Side-chain replacements in a minibinder against a Pseudomonas DUF4262 domain-containing protein

The target, a DUF4262 domain-containing protein: MAKHHKGCACCSEGREAFLERLEKIIHEVGHAVITTGSEIAEGTIAMAYTMGLSDQGLPELLLFGIAGEPAMEILNAAADMLRRGELPVDVPVEKLLNLPIVVKAVPPEAAAEYIVQANGRAGRELPALQLVWPDPVGRFAWEPQFDEGFRFQPAPYEKRHVLH

The starting minibinder, 71 residues: VRFKLAQYTPYKTDINASFDPENEFYLVQLFLEKDGDLELLPGLLKKDKSEVNLTDADGKVYTVVMYDDNN

Predicted complex (target, then binder):
Amino acid sequence: MAKHHKGCACCSEGREAFLERLEKIIHEVGHAVITTGSEIAEGTIAMAYTMGLSDQGLPELLLFGIAGEPAMEILNAAADMLRRGELPVDVPVEKLLNLPIVVKAVPPEAAAEYIVQANGRAGRELPALQLVWPDPVGRFAWEPQFDEGFRFQPAPYEKRHVLH
Amino acid sequence: VRFKLAQYTPYKTDINASFDPENEFYLVQLFLEKDGDLELLPGLLKKDKSEVNLTDADGKVYTVVMYDDNN
């Protein structure tokens, strides 16, 4: 939580001070993580994403279905891999979790409803990479035998590009 | 509603849960930090049940208990 107060710190320190702290983190670490936390209304999916990777010409990272400190740990590790050129798309990545993760490119227009603060900071719609995780036996939502009880991750990586 | 691990473990743990109203399940996620590696054990718990058993790759069973937090 931002660790425990960083993701919810707007209540205790005000928005301006919160944004200043996020900018310091981005400057020192290379990105910040925005999480939706456990306070999301029942019936909505947990979401986390990075902010500030675009300063380095990189896409932002997006994760659904995992909240809190684990989401931050996954995204921080993935951001480190991305900066090293070690986060390939469309193939399993084994180092982030005991389950394989497949990274999917998300076009800016499909990512825009999710990475709202990152887009606001950048002043434009940014591309993202979604970290997709499988059902408990390692099957992904695009596979025929995927466990339907685990079909809760949005699939913005499937949306058609809108040409301008 | 809250969730807890029914047993001691030497690992750092975290439990996340979210409710799917369409299918009336909780997605329950037990995270274990084993020597710096993050391990996720996910499971589905029907809303009328009180616990779910999650099994790691070594066959160890972890029980996550749902309880009422509004007493």

The site on the target combines a helical patch, formed by Glu69, Pro70, Glu73 and Ile74, with loops carrying Ile66, Leu97, Asn98, Trp133, Phe150 and Phe152. The binder meets it mainly with its second, third and fourth strands. Every structure and outcome here is computed, and none has been measured. Each variant is compared with its parent, the best design up to that point.

Changing phenylalanine 19 to tyrosine, on the binder's second strand, leaves predicted binding about the same. The phenylalanine rests against target Glu42, while the tyrosine only grazes Glu42 and Gly43. The added hydroxyl seems tolerated without finding a partner, and the starting design remains the parent.

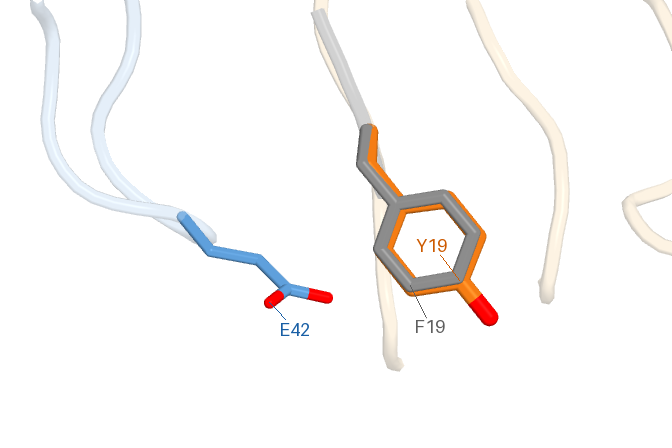
Phenylalanine 19 to tyrosine beside target Glu42, with the old side chain gray, the new one orange and the target blue. Each close-up shows one of several predicted models, with close polar atoms joined by dashes; only those that persist from model to model count as bonds in the text.

Leucine 27 to methionine, on the third strand, gives a large predicted loss. The leucine lies against target Phe150 and Phe152, whereas the variant cannot be placed reliably on the target. Methionine is also hydrophobic, so the shorter, branched shape of leucine may be what suits these rings.

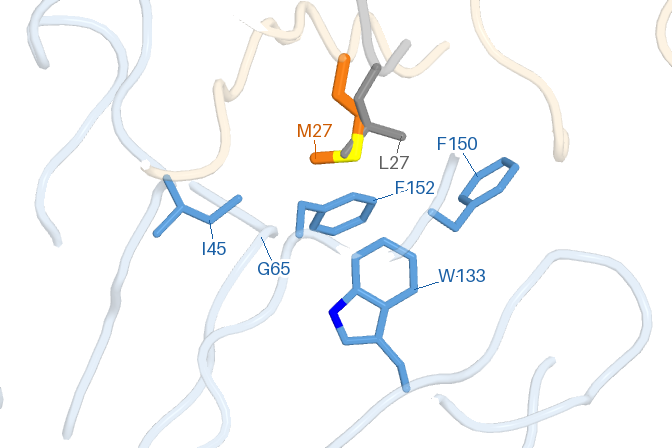
Leucine 27 to methionine, overlaid on the parent's pose, with target Trp133, Phe150 and Phe152.

With leucine 27 to phenylalanine, the predicted loss is again large. A ring might seem a natural partner for target Phe150 and Phe152, but no convincing complex emerges. Taken with the methionine, this suggests a space that fits leucine closely.

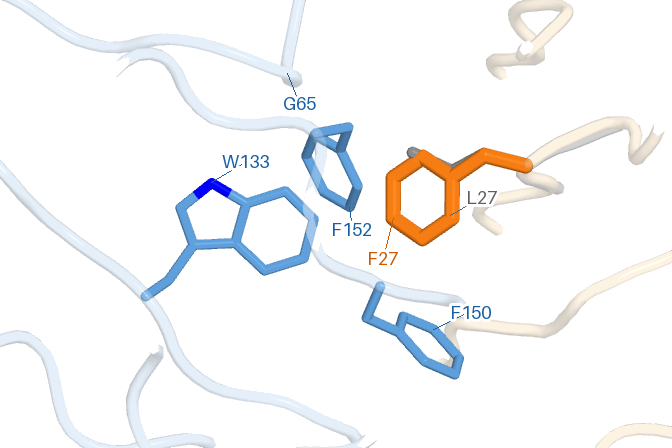
Leucine 27 to phenylalanine among target Gly65, Trp133, Phe150 and Phe152.

On the fourth strand, leucine 40 to valine brings a steep predicted loss. Leu40 touches target Leu97 and Trp133, and its backbone hydrogen-bonds to Asn98. The variant has no dependable pose to inspect, but valine retains the backbone groups, so its shorter reach is the likelier problem.

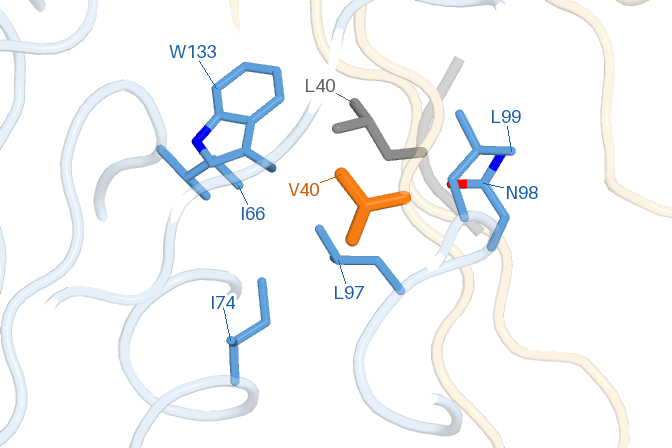
Leucine 40 to valine near target Leu97, Asn98, Leu99 and Trp133.

Phenylalanine 19 to serine produces a large predicted loss. The ring that met target Glu42 is gone, and the binder's placement becomes uncertain. Since tyrosine is tolerated, a bulky ring probably matters here, either for contact or for supporting the binder's own strand.

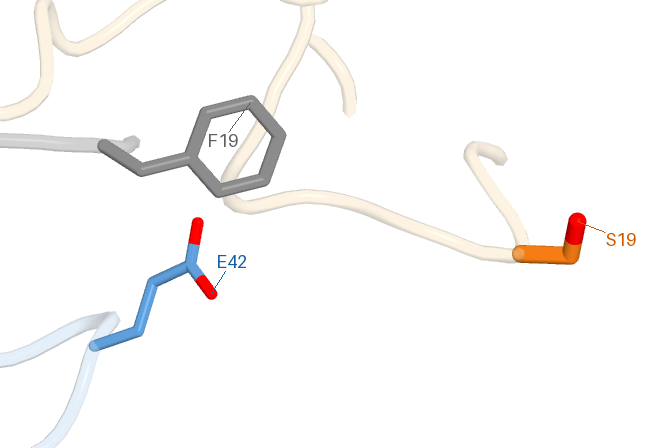
Phenylalanine 19 to serine, overlaid on the parent's pose, beside target Glu42.

Pairing asparagine 16 to serine with tyrosine 26 to histidine leads to a heavy predicted loss, with no trustworthy pose. In the parent, Asn16 on the second strand hydrogen-bonds to the backbone of target Ala67, and Tyr26 on the third has no consistent target contact. Serine may be too short for that bond, or histidine may unsettle the fold; the two effects cannot be separated.

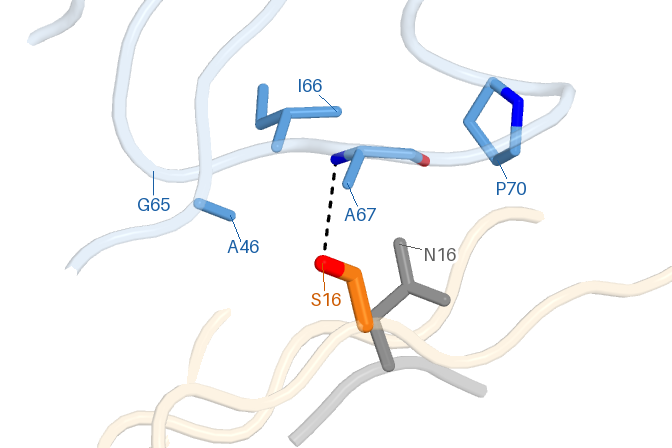
Asparagine 16 to serine near target Gly65, Ile66, Ala67 and Pro70.

Phenylalanine 31 to leucine, on the third strand, also comes out as a large predicted loss. The ring spans target Ile66 and Pro70, and without it the binder finds no clear position. Aromatic faces sit well against proline, and leucine presumably cannot cover the same surface.

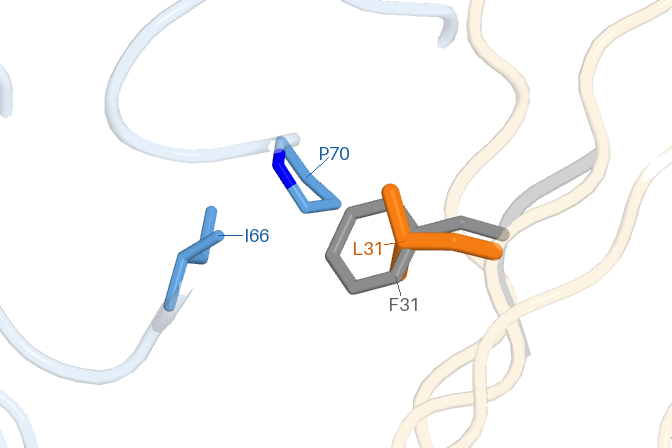
Phenylalanine 31 to leucine beside target Ile66 and Pro70.

Combining phenylalanine 19 to tyrosine with glutamate 39 to valine yields a predicted gain. Residue 19 still meets target Glu42 and residue 39 still meets Asn98, while binder Asp14 leaves target Pro70, so the contacts offer little explanation. Tyr19 alone was neutral, which points to Val39, by itself or in combination. It may help by favoring strand geometry or by removing a negative charge. Both replacements pass into the new parent.

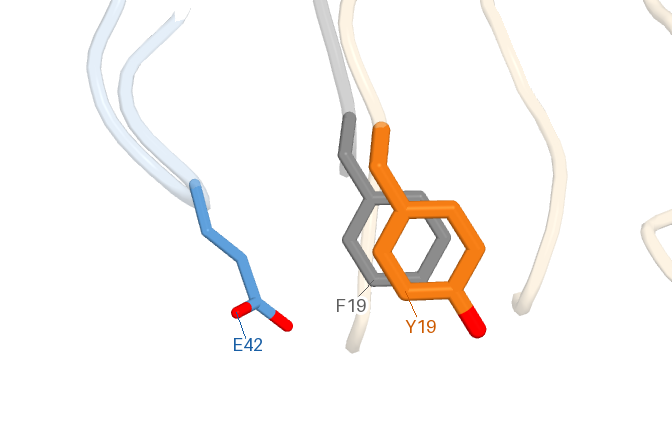
Phenylalanine 19 to tyrosine in the paired variant, beside target Glu42.

Leucine 38 to phenylalanine, on the fourth strand, causes a large predicted loss. The leucine nestles among target Pro70, Ile74 and Leu97, but the phenylalanine touches only Glu73. The ring appears too bulky to settle properly into that hydrophobic patch.

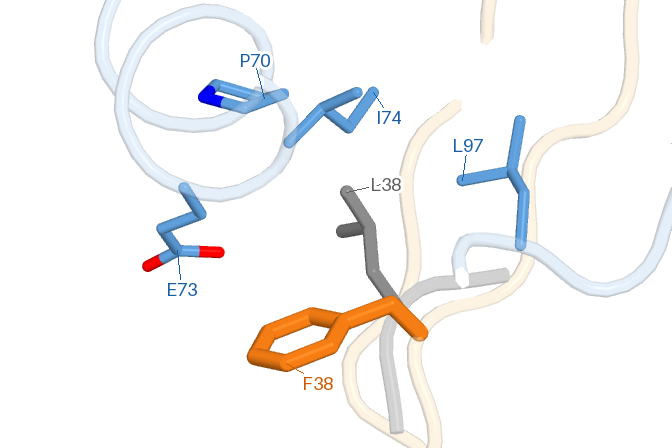
Leucine 38 to phenylalanine with target Pro70, Glu73, Ile74 and Leu97.

For leucine 40 to threonine, the predicted loss is severe and the pose unresolved. In this parent, Leu40 reaches target Leu97, Leu99 and Trp133. Threonine is short like valine and polar besides, so both results suggest a need for leucine's hydrophobic reach.

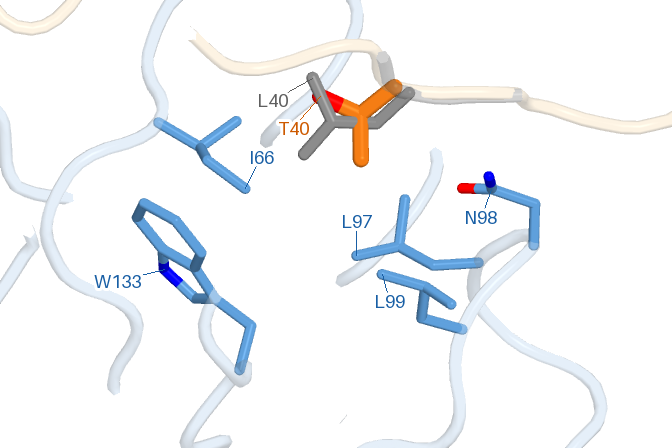
Leucine 40 to threonine near target Leu97, Asn98, Leu99 and Trp133.

Glutamine 29 to methionine, on the third strand, makes little predicted difference. A hydrogen bond to the backbone of target Gly65 gives way to packing against Ile66 and Trp133. Binder Asp14 and Asp20 also pick up target Pro70 and Phe152, respectively. The new packing may roughly repay the lost bond, and the parent keeps Gln29.

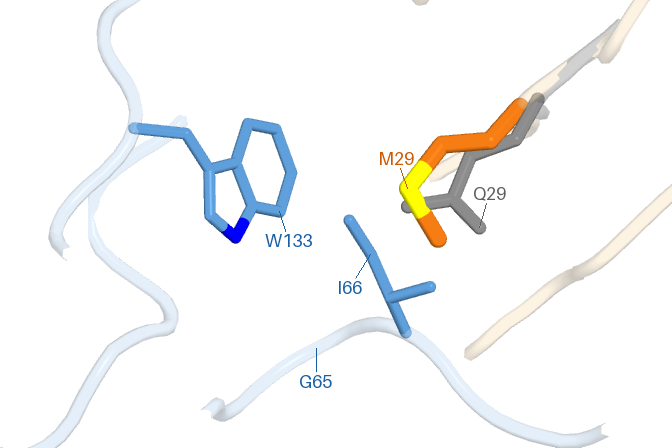
Glutamine 29 to methionine with target Gly65, Ile66 and Trp133.

Further along that strand, glutamate 33 to phenylalanine gives a predicted gain. The glutamate sits close to target Glu73, one negative charge against another, whereas the ring lies across Glu69, Pro70 and Glu73. Relief of repulsion and added packing probably both contribute. Phe33 is carried forward.

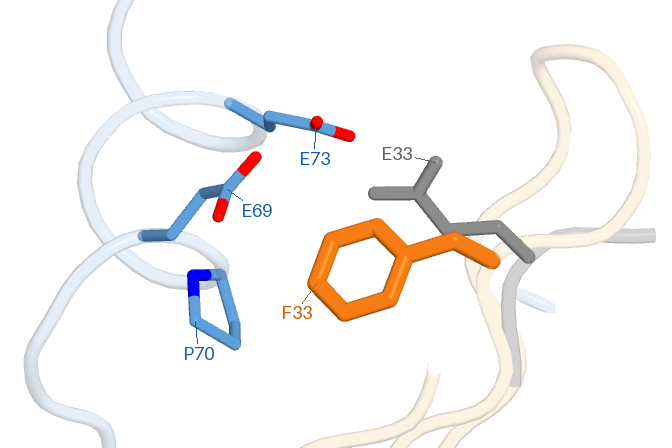
Glutamate 33 to phenylalanine beside target Glu69, Pro70 and Glu73.

Valine 39 to tyrosine leaves the prediction essentially level. Either side chain rests on target Asn98, although the variant loses a backbone hydrogen bond between binder Leu38 and that asparagine. The position seems to accept uncharged, strand-favoring residues of quite different sizes. Val39 stays.

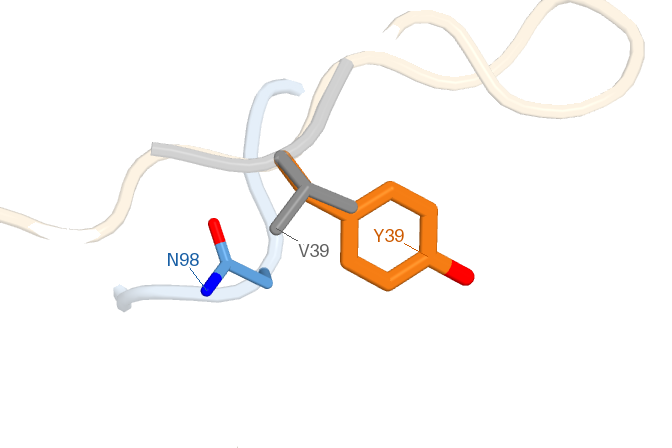
Valine 39 to tyrosine beside target Asn98.

Together, leucine 38 to phenylalanine and leucine 44 to tyrosine incur a large predicted loss. Phe38 keeps the leucine's packing partners and adds target Glu73, but loses the backbone bond to Asn98. Tyr44, on the same strand, adds target Asp147 to Gly149 and Phe150. Despite some new packing elsewhere, binder Lys12 loses its salt bridge to target Glu69, Phe33 leaves that same residue, and Asn16 loses its bond to target Ala67. The extra bulk may shift the binder. Phe38 is suspect from its earlier result, and the effect of Tyr44 alone is unknown.

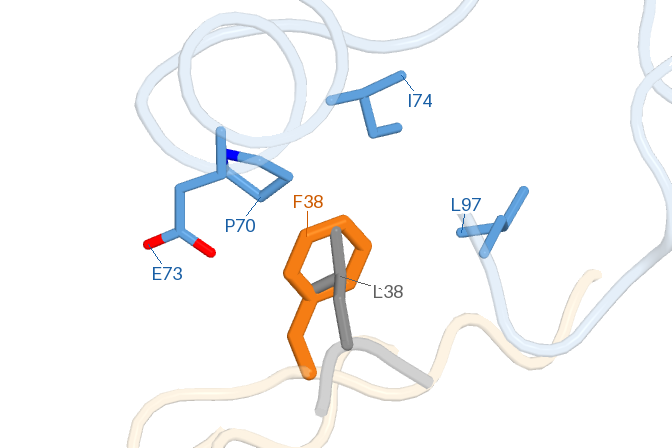
Leucine 38 to phenylalanine in the paired variant, with target Pro70, Glu73, Ile74 and Leu97.

Leucine 38 to tyrosine with valine 39 to threonine ends in a large predicted loss. No reliable arrangement replaces the parent's contacts with target Pro70, Ile74, Leu97 and Asn98. Another ring at position 38 is the plausible cause, though the threonine cannot be ruled out.

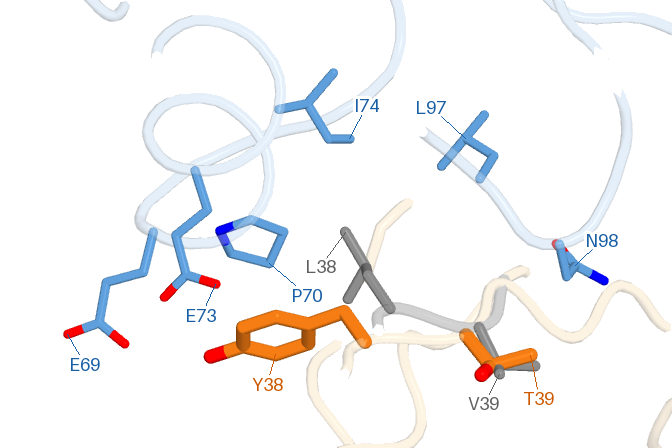
Leucine 38 to tyrosine and valine 39 to threonine near target Pro70, Ile74, Leu97 and Asn98.

Asparagine 23 to arginine, in the loop between the second and third strands, brings a predicted gain. The asparagine has no lasting hold on the target, while arginine hydrogen-bonds to the backbone of target Glu148 and Arg151 and lies against Gly149. Binder Ser18, Asp20 and Phe25 also come into contact with target Phe152, although Leu40 parts from target Trp133. The long side chain, rich in hydrogen-bond donors, appears to fasten the two loops together. Arg23 is kept.

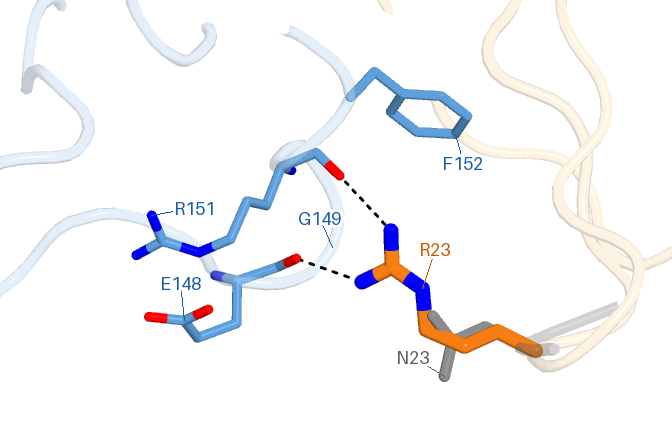
Asparagine 23 to arginine with target Glu148, Gly149, Arg151 and Phe152.

The best design overall carries Tyr19, Arg23, Phe33 and Val39. It shows a large predicted gain over the start, and its interface is modelled with confidence.

Its sequence: VRFKLAQYTPYKTDINASYDPEREFYLVQLFLFKDGDLVLLPGLLKKDKSEVNLTDADGKVYTVVMYDDNN

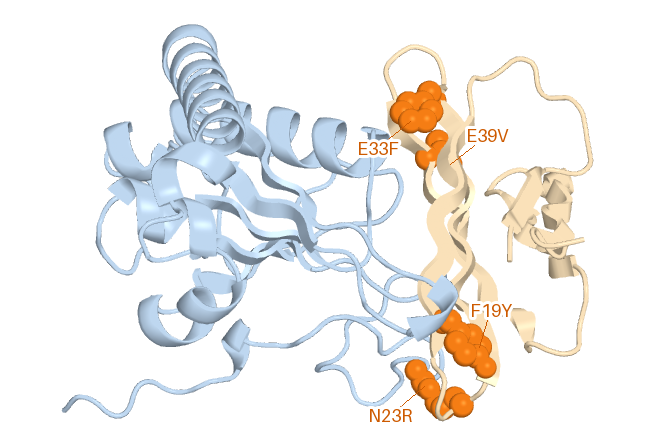
The whole final complex, with the target pale blue, the binder pale orange and the side chains that differ from the start as orange spheres.

Against this target, the predictions favor a closely fitted hydrophobic center: binder Leu27 against target Phe150 and Phe152, Phe31 across Ile66 and Pro70, Leu38 among Pro70, Ile74 and Leu97, and Leu40 against Leu97. Around it they favor an aromatic ring at binder position 19, phenylalanine at 33 over the acidic helix, an uncharged residue such as valine or tyrosine at 39, and arginine at 23 to reach the target's loop backbone. The best design also preserves the polar links from Lys12 to target Glu69, from Asn16 to Ala67 and from the fourth strand's backbone to Asn98, while position 29 can take glutamine or methionine. The predictions argue against methionine or phenylalanine at 27, rings at 38, smaller side chains at 19, 31 or 40, and a negative charge facing target Glu73.